# Shaping an antibody interface against YjcQ

A lysine projects from a helix of the YjcQ protein into the light-chain loops of the starting antibody Fv, where it is held by a salt bridge, a backbone hydrogen bond and side-chain packing. All structures and binding outcomes described here are computed, not measured.

Target sequence: MAQNDYFVIVYQVLKYLYECLKKGEKPEACYLTASAYNIPENYWQYIILSLITEEYVKGIAVNHTKDGVLLGDLPDAIITPKGISYLFENSLIEKAKRTLKDVKEMVPFV

Starting binder: VH: QVQLQESGPGLVKPSQTLSLTCSFSGFSVSSSSFGVGWIRQPSGKGLEWLAHIWAGGSTSYNPSLKSRLTISKDTSKNQVSLKITSVTAADTAVYFCARSGGLLTIFTSWGQGTLVTVSS VL: DIQMTQSTSSLSASVGDRVTITCRASQSINLELNWYQQKPGKAVKLLIYWADLLESGVPSRFSGSGSGTDYTLTISSLQQEDFATYFCQQSLDFSVTFGQGTKLEIK

The predicted pose of the binder on its target:
Amino acid sequence: MAQNDYFVIVYQVLKYLYECLKKGEKPEACYLTASAYNIPENYWQYIILSLITEEYVKGIAVNHTKDGVLLGDLPDAIITPKGISYLFENSLIEKAKRTLKDVKEMVPFV
Amino acid sequence: QVQLQESGPGLVKPSQTLSLTCSFSGFSVSSSSFGVGWIRQPSGKGLEWLAHIWAGGSTSYNPSLKSRLTISKDTSKNQVSLKITSVTAADTAVYFCARSGGLLTIFTSWGQGTLVTVSS
Amino acid sequence: DIQMTQSTSSLSASVGDRVTITCRASQSINLELNWYQQKPGKAVKLLIYWADLLESGVPSRFSGSGSGTDYTLTISSLQQEDFATYFCQQSLDFSVTFGQGTKLEIK
């Protein structure tokens, strides 16, 4: 039962990383997994790579191999000032809200 | 239908440890997509959040009470527990457990609450 | 901590009235404002999340609005079953906080 979409997941991940930054605590790996969002691993990797490429998140090693992309230790992730600005844009939360309205069978809020 | 049910001792003496249990039906605490929070309400007062635990085991606590609180889960029993050490009369309240979704602390389903009285 | 203030502790109204309950945060909470209804002897019920999203099964006479630090819950035509205590709650911070509650009573 998938209830999260790209913008909902991005909002949650960036918000979590910002909370960790404010508290001076490392993110916990259990929040940075495909299973935490009930999505396929390839989709999760796409999302993380997107956040790194857009410079919303730093600190994760990215290794391009002949078999695909290998990501470093996700608990090393740090939200950037650009990521913080993006997190608090009304457009991000409104995109996430639109997704939640469109998925009537999703679990977290409906 | 999601249902939560609190269980507690009713009466606890000062300085003892208060232990509370939240039991679930209609969903699994082992699900990776939900969390459980504890909220209390002293008589005639507002709601005070105490602690939260996610499916992966990560926890957060009310900073003013953090040193006295422990939240944990038992996936084999489909239960979440809260312990409060060194209780005083100020800990007398109705205690609620509530379900949240994902990494969001929005409480979509609540138990009926259980009264705990701290008295000598 | 982000403090949530409901300046009105109780409010009297009649069936059919339009009722507005307000909530203020000590800092901007980026629309992460949720509303709950509490009746004696009943489980607390989520009404509105993220300022204006209506929870499944909640009557359409309930609506939410606001931004930044100032938020409102509106009941467009008050019904007998709506007499209850209403709490706001911010979910921006993982250290969750609630307003003090607004008790809605029969006039």

That lysine is target Lys15, numbering being sequential along each chain rather than by an antibody scheme. Each variant is compared with the reference, the best design so far, and its mutations are discarded unless stated otherwise.

## 1. Heavy-chain W54F+L103F+T105P, light-chain D52S

Heavy-chain Leu103 packs against target Tyr16 and Tyr37 and makes a backbone hydrogen bond to Gln12. Heavy-chain Trp54 grazes target Tyr31, heavy-chain Thr105 has no stable contact, and light-chain Asp52 pairs with target Lys97. The predicted outcome is a large loss of affinity. No reliable pose emerges, so the missing salt bridge is only one possible cause.

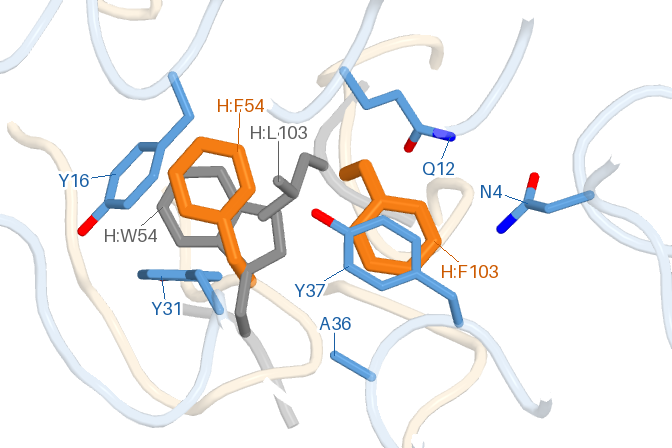
Heavy-chain L103F+W54F overlaid on the reference pose near target Gln12, Tyr16, Tyr31 and Tyr37, with old side chains gray, new ones orange and target residues blue. Each close-up shows one of several predicted models, with close polar atoms joined by dashes; the text follows the consensus of the predictions, so the two can differ.

## 2. Heavy-chain S32L+L103T

Heavy-chain Ser32 brushes target Ser35, while heavy-chain Leu103 lies against the target's tyrosines. With these mutations, the modelled association seems to deteriorate sharply. The pose is unresolved, but threonine may be too short and polar for that aromatic surface.

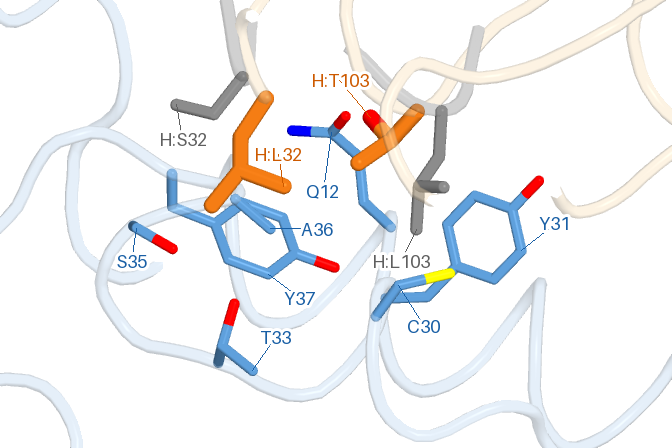
Heavy-chain L103T+S32L overlaid on the reference pose near target Gln12, Tyr31, Ser35 and Tyr37.

## 3. Light-chain L53Y+F94R

Light-chain Leu53 rests on target Lys97, and light-chain Phe94 on target Lys15, Tyr16 and Glu19. The mutations are predicted to weaken binding greatly, leaving no dependable pose. Arginine may be repelled by target Lys15, although its effect is not isolated.

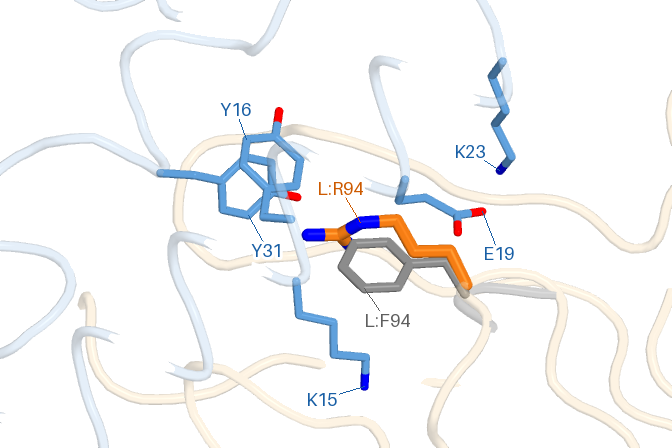
Light-chain F94R overlaid on the reference pose near target Lys15, Tyr16 and Glu19.

## 4. Heavy-chain S60D, light-chain F94Y

Heavy-chain Ser60 has no lasting contact, and light-chain Phe94 covers target Lys15, Tyr16 and Glu19. Given these mutations, the binder is expected to bind better, and this variant becomes the reference.

The pose shifts, and heavy-chain Asp60 forms a salt bridge with target Lys23. Light-chain Tyr94 still packs against target Lys15 and Glu19, and new backbone hydrogen bonds reach target Glu28 and Tyr31. The gain plausibly comes from adding a charge pair while preserving the aromatic ring.

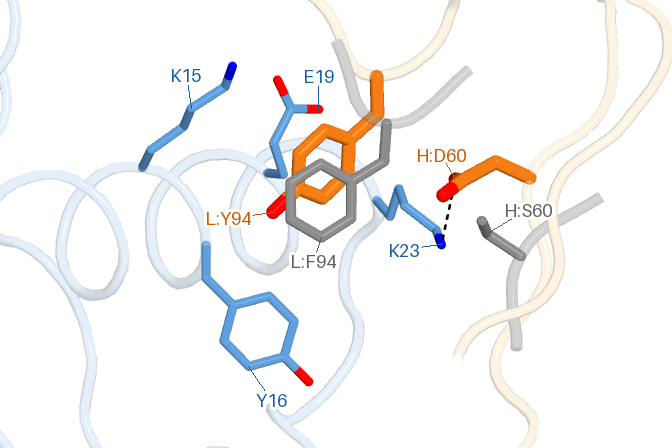
Light-chain F94Y and heavy-chain S60D with target Lys15, Tyr16, Glu19 and Lys23.

## 5. Heavy-chain G56Y, light-chain L31V+E32K+Y94P

Heavy-chain Gly56 makes a backbone hydrogen bond to target Glu28. Light-chain Leu31 contacts target Ile93 and Glu94, light-chain Glu32 bonds to target Tyr11 and Lys15, and light-chain Tyr94 covers target Lys15 and Glu19. The prediction is a large loss of affinity, with no trustworthy pose. Turning a salt bridge into two facing lysines is a likely contributor.

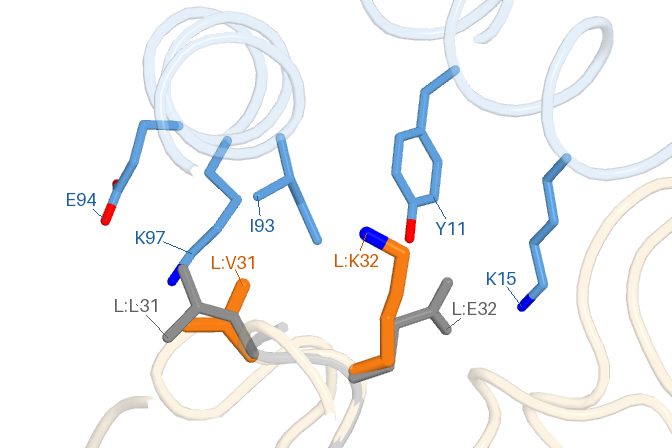
Light-chain E32K+L31V overlaid on the reference pose near target Tyr11, Lys15, Ile93 and Glu94.

## 6. Heavy-chain G56R+G102S

Heavy-chain Gly56 bonds to target Glu28, and heavy-chain Gly102 skims target Gln12, Tyr31 and Phe109. With both replaced, the computed association seems to deteriorate severely. No pose is convincing, but either loop may need glycine's small size or backbone freedom.

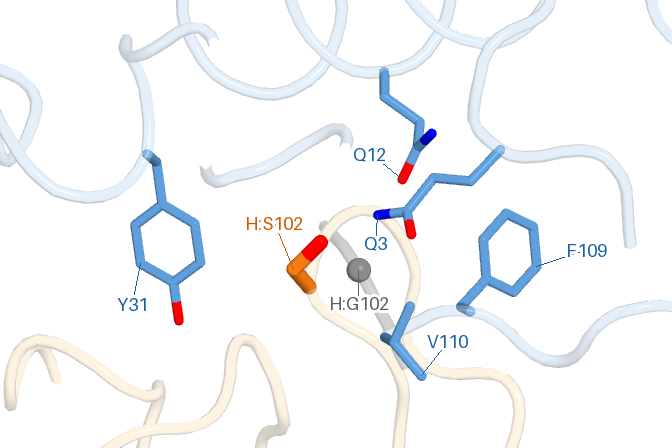
Heavy-chain G102S overlaid on the reference pose near target Gln12, Tyr31 and Phe109.

## 7. Heavy-chain A55S+G101F

Heavy-chain Ala55 makes a backbone hydrogen bond to target Tyr31, and heavy-chain Gly101 just reaches target Phe109. These mutations are predicted to strengthen binding, and both pass into the reference.

Heavy-chain Ser55 keeps the bond, while heavy-chain Phe101 packs against target Met106, Val107 and Pro108. Light-chain Ser56 also gains a backbone hydrogen bond with target Lys104. Burial of nonpolar surface is a reasonable explanation, though neither mutation is tested alone.

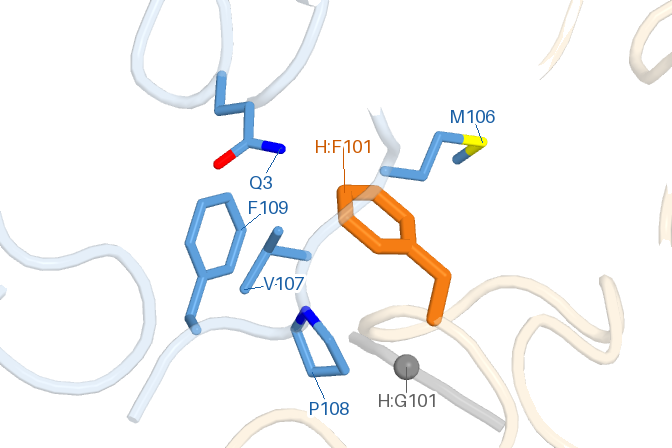
Heavy-chain G101F with target Met106, Val107, Pro108 and Phe109.

## 8. Heavy-chain F101E, light-chain N30F

Heavy-chain Phe101 covers target Met106 to Pro108, and light-chain Asn30 meets target Phe88. Given this pair, the binder is expected to bind worse. Light-chain Phe30 retains its partner, but heavy-chain Glu101 only grazes target Gln3 and Gln12, suggesting that a carboxylate cannot replace the ring's hydrophobic packing.

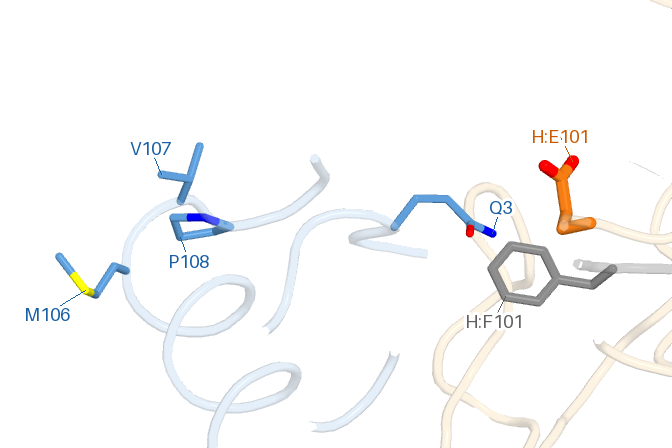
Heavy-chain F101E with target Gln3, Met106, Val107 and Pro108.

## 9. Heavy-chain W54L+S58R+F101Y+L103Y

Heavy-chain Trp54 and Leu103 share target Tyr31, the leucine also touching Gln12 and Tyr16. Heavy-chain Ser58 bonds to target Glu28, and heavy-chain Phe101 holds the target's C-terminal stretch. The predicted outcome is a steep fall in affinity.

In a shifted pose, heavy-chain Leu54 and Tyr101 lack stable contacts. Heavy-chain Arg58 lies on target Tyr16 and Tyr31, and heavy-chain Tyr103 on target Gln12 and Tyr37, both without the earlier hydrogen bonds. The larger side chains may displace the loops.

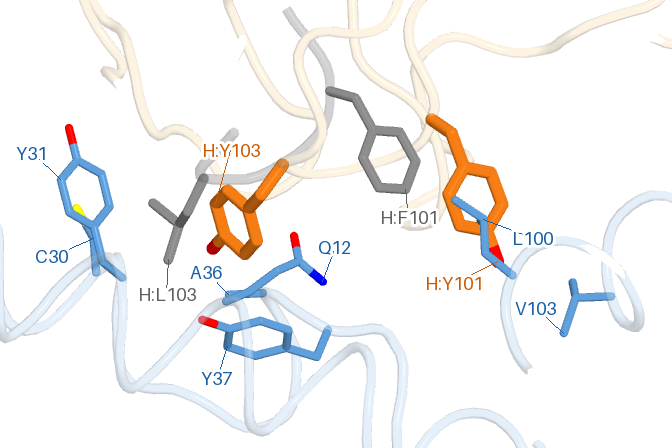
Heavy-chain L103Y+F101Y with target Gln12, Tyr31, Tyr37 and Leu100.

## 10. Heavy-chain S31G+R99Y+G102N, light-chain Y94F

Heavy-chain Ser31 and Gly102 brush target Val110 and Gln12 respectively. Heavy-chain Arg99 contacts target Pro108, and light-chain Tyr94 contacts target Lys15 and Glu19. With these mutations, the modelled association seems to deteriorate.

Heavy-chain Asn102 packs against target Gln12, but heavy-chain Tyr99 disengages, and light-chain Phe94 exchanges its packing and backbone bond at target Glu19 for contact with Tyr16. The losses may outweigh the gains.

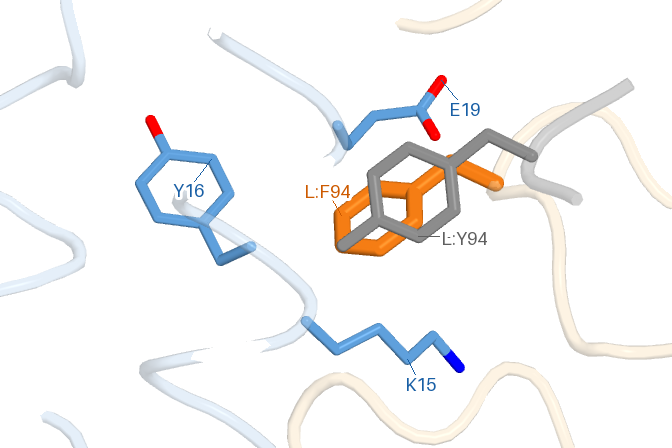
Light-chain Y94F with target Lys15, Tyr16 and Glu19.

## 11. Heavy-chain S31M, light-chain S91E

Heavy-chain Ser31 skims target Val110, and light-chain Ser91 makes a backbone hydrogen bond to target Lys15. The pair is predicted to weaken binding. Light-chain Glu91 keeps that bond and adds a salt bridge, while heavy-chain Met31 finds no partner. Since light-chain Glu32 already pairs with this lysine, another acid may not repay the cost of shedding water.

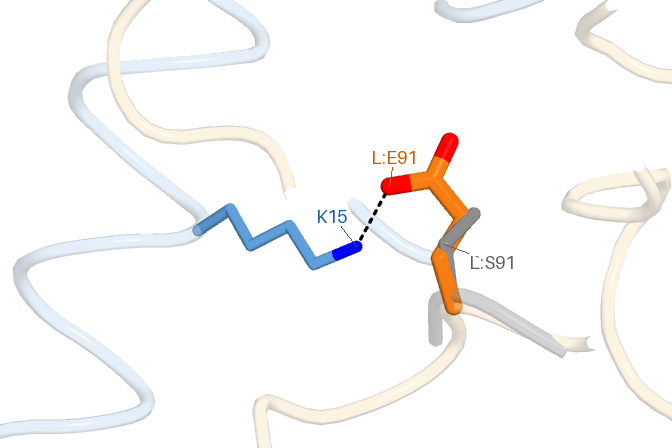
Light-chain S91E with target Lys15.

## 12. Heavy-chain S33P+L103F

Heavy-chain Ser33 bonds to the backbone of target Ala36, and heavy-chain Leu103 fits against target Gln12, Tyr16 and Tyr31. Given these mutations, the binder is expected to bind worse. Heavy-chain Pro33 replaces the hydrogen bond with packing. Heavy-chain Phe103 keeps its backbone bond but packs against target Tyr31 and Tyr37, so a flat ring may fit less well than branched leucine.

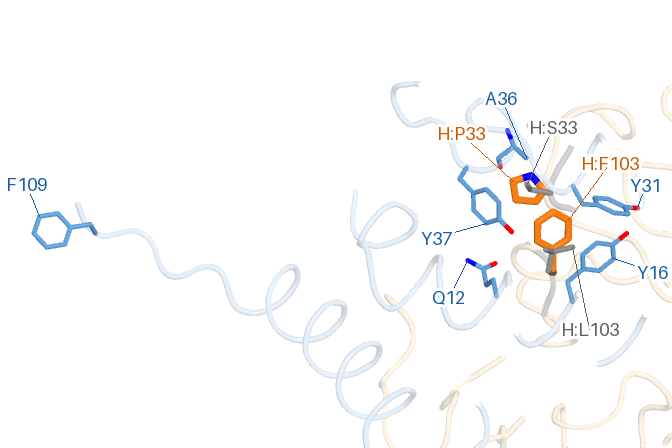
Heavy-chain L103F+S33P with target Gln12, Tyr16, Tyr31, Ala36 and Tyr37.

## 13. Heavy-chain T59S, light-chain D93E

Heavy-chain Thr59 grazes target Lys23, and light-chain Asp93 pairs with target Lys22 close to the like-charged Glu19. The predicted outcome is essentially unchanged affinity, and the reference stands.

Heavy-chain Ser59 has no stable contact and light-chain Glu93 scarcely reaches either neighbour, so lost attraction and relieved repulsion may cancel. Packing against target Met106 and Val107 also diminishes without evident cost.

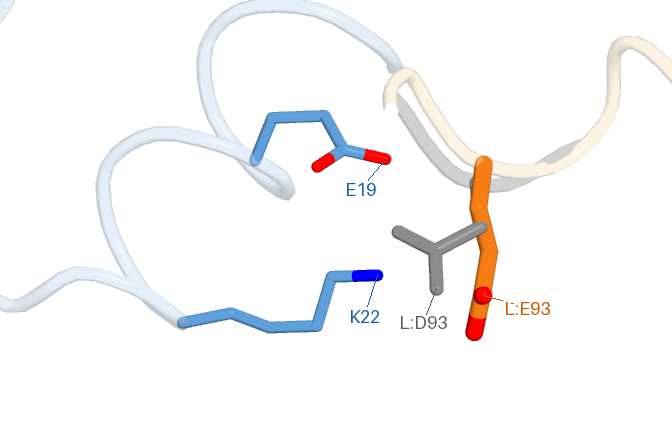
Light-chain D93E with target Glu19 and Lys22.

## 14. Heavy-chain F101R+I106F, light-chain E55Q+Y94F

Heavy-chain Phe101 and Ile106 share target Met106, which light-chain Glu55 brushes, while light-chain Tyr94 engages target Lys15 and Glu19. With these mutations, the computed association seems to deteriorate.

Heavy-chain Arg101 moves to target Phe109, heavy-chain Phe106 and light-chain Gln55 disengage, and light-chain Phe94 packs without the backbone bond to target Glu19. Reduced hydrophobic burial may again contribute.

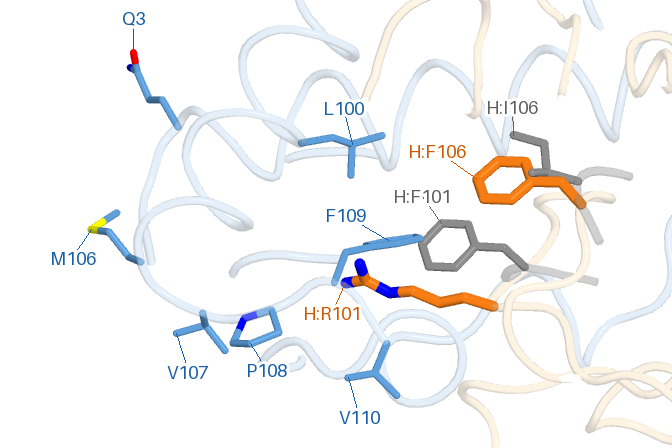
Heavy-chain F101R+I106F with target Met106, Val107, Pro108 and Phe109.

## 15. Heavy-chain G56N+S58W, light-chain W50M+L92V

Heavy-chain Gly56 and Ser58 bond to target Tyr31 and Glu28 respectively. Light-chain Trp50 spans target Tyr11, Ile93, Ala96, Lys97 and Leu100, and light-chain Leu92 engages target Lys15 and Phe88. The mutations are predicted to weaken binding greatly.

The pose shifts, and light-chain Met50 retains only target Ile93 and Lys97. Heavy-chain Asn56 rests on target Cys30 and Tyr31, while heavy-chain Trp58 and light-chain Val92 make only glancing contact. Losing the broad indole probably explains part of the decline.

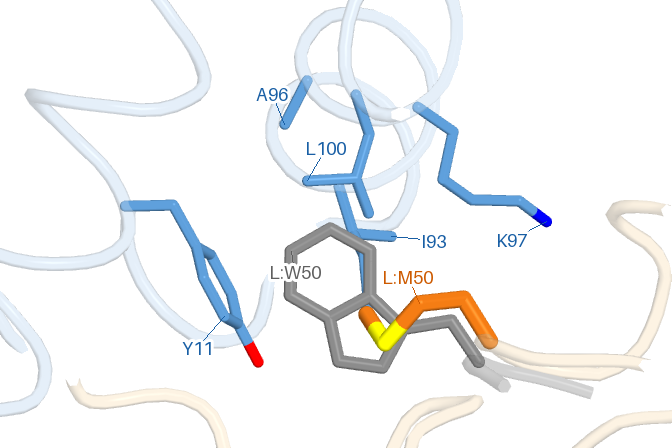
Light-chain W50M with target Tyr11, Ile93, Ala96, Lys97 and Leu100.

## 16. Heavy-chain T105I, light-chain N30Y+E32D+V96P

Heavy-chain Thr105 and light-chain Val96 have no stable contacts. Light-chain Asn30 meets target Phe88, and light-chain Glu32 bonds to target Tyr11 and Lys15. Given these mutations, the binder is expected to bind better, and all are carried forward.

Light-chain Tyr30 packs against target Phe88, and light-chain Asp32 preserves the hydrogen bond and salt bridge while adding contact with target Ile93. Heavy-chain Phe101 now lies against target Met1, Gln3 and Val8. The shorter acid may allow a closer fit. Heavy-chain Ile105 and light-chain Pro96 remain unengaged, so contacts cannot explain any contribution they make.

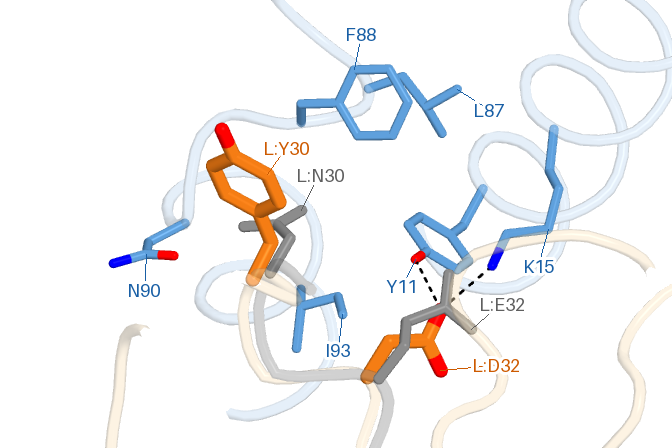
Light-chain E32D+N30Y with target Tyr11, Lys15, Phe88 and Ile93.

## The resulting design and the target's preferences

Variant 16 is the best overall, with a confidently modelled interface and far better predicted binding than the start. It carries heavy-chain A55S+S60D+G101F+T105I and light-chain N30Y+E32D+F94Y+V96P.

Final binder: VH: QVQLQESGPGLVKPSQTLSLTCSFSGFSVSSSSFGVGWIRQPSGKGLEWLAHIWSGGSTDYNPSLKSRLTISKDTSKNQVSLKITSVTAADTAVYFCARSFGLLIIFTSWGQGTLVTVSS VL: DIQMTQSTSSLSASVGDRVTITCRASQSIYLDLNWYQQKPGKAVKLLIYWADLLESGVPSRFSGSGSGTDYTLTISSLQQEDFATYFCQQSLDYSPTFGQGTKLEIK

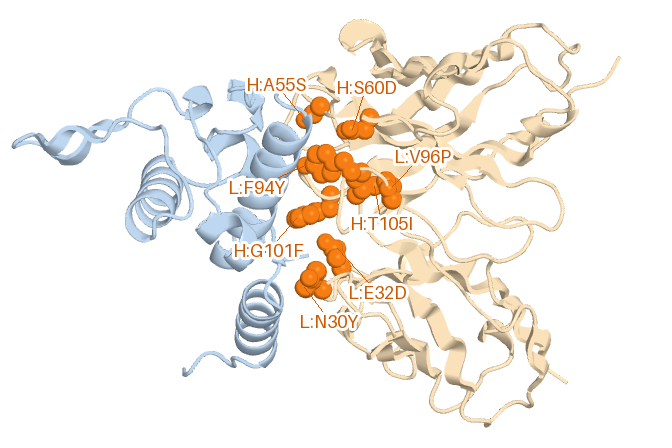
The final complex, with the target pale blue, the binder pale orange and side chains that differ from the start as orange spheres.

Because mutations always come in groups, preferences at single positions remain inferences. Around target Tyr11 and Lys15, the predictions favor an acid at light-chain 32, a small residue at light-chain 91 and an aromatic ring, preferably tyrosine, at light-chain 94. From target Phe88 to Lys97, they favor light-chain Tyr30 and Trp50 for packing and light-chain Asp52 for charge pairing.

On the heavy-chain side, they favor leucine at 103 among the target's tyrosines, phenylalanine at 101 against nonpolar surface, and aspartate at 60 opposite target Lys23. The phenylalanine's exact partners vary between models. Small residues appear to suit heavy-chain 56, 58 and 102.

The predictions disfavor positive charge or an additional acid beside target Lys15, charge at heavy-chain 101, and aromatic or small polar replacements for heavy-chain Leu103.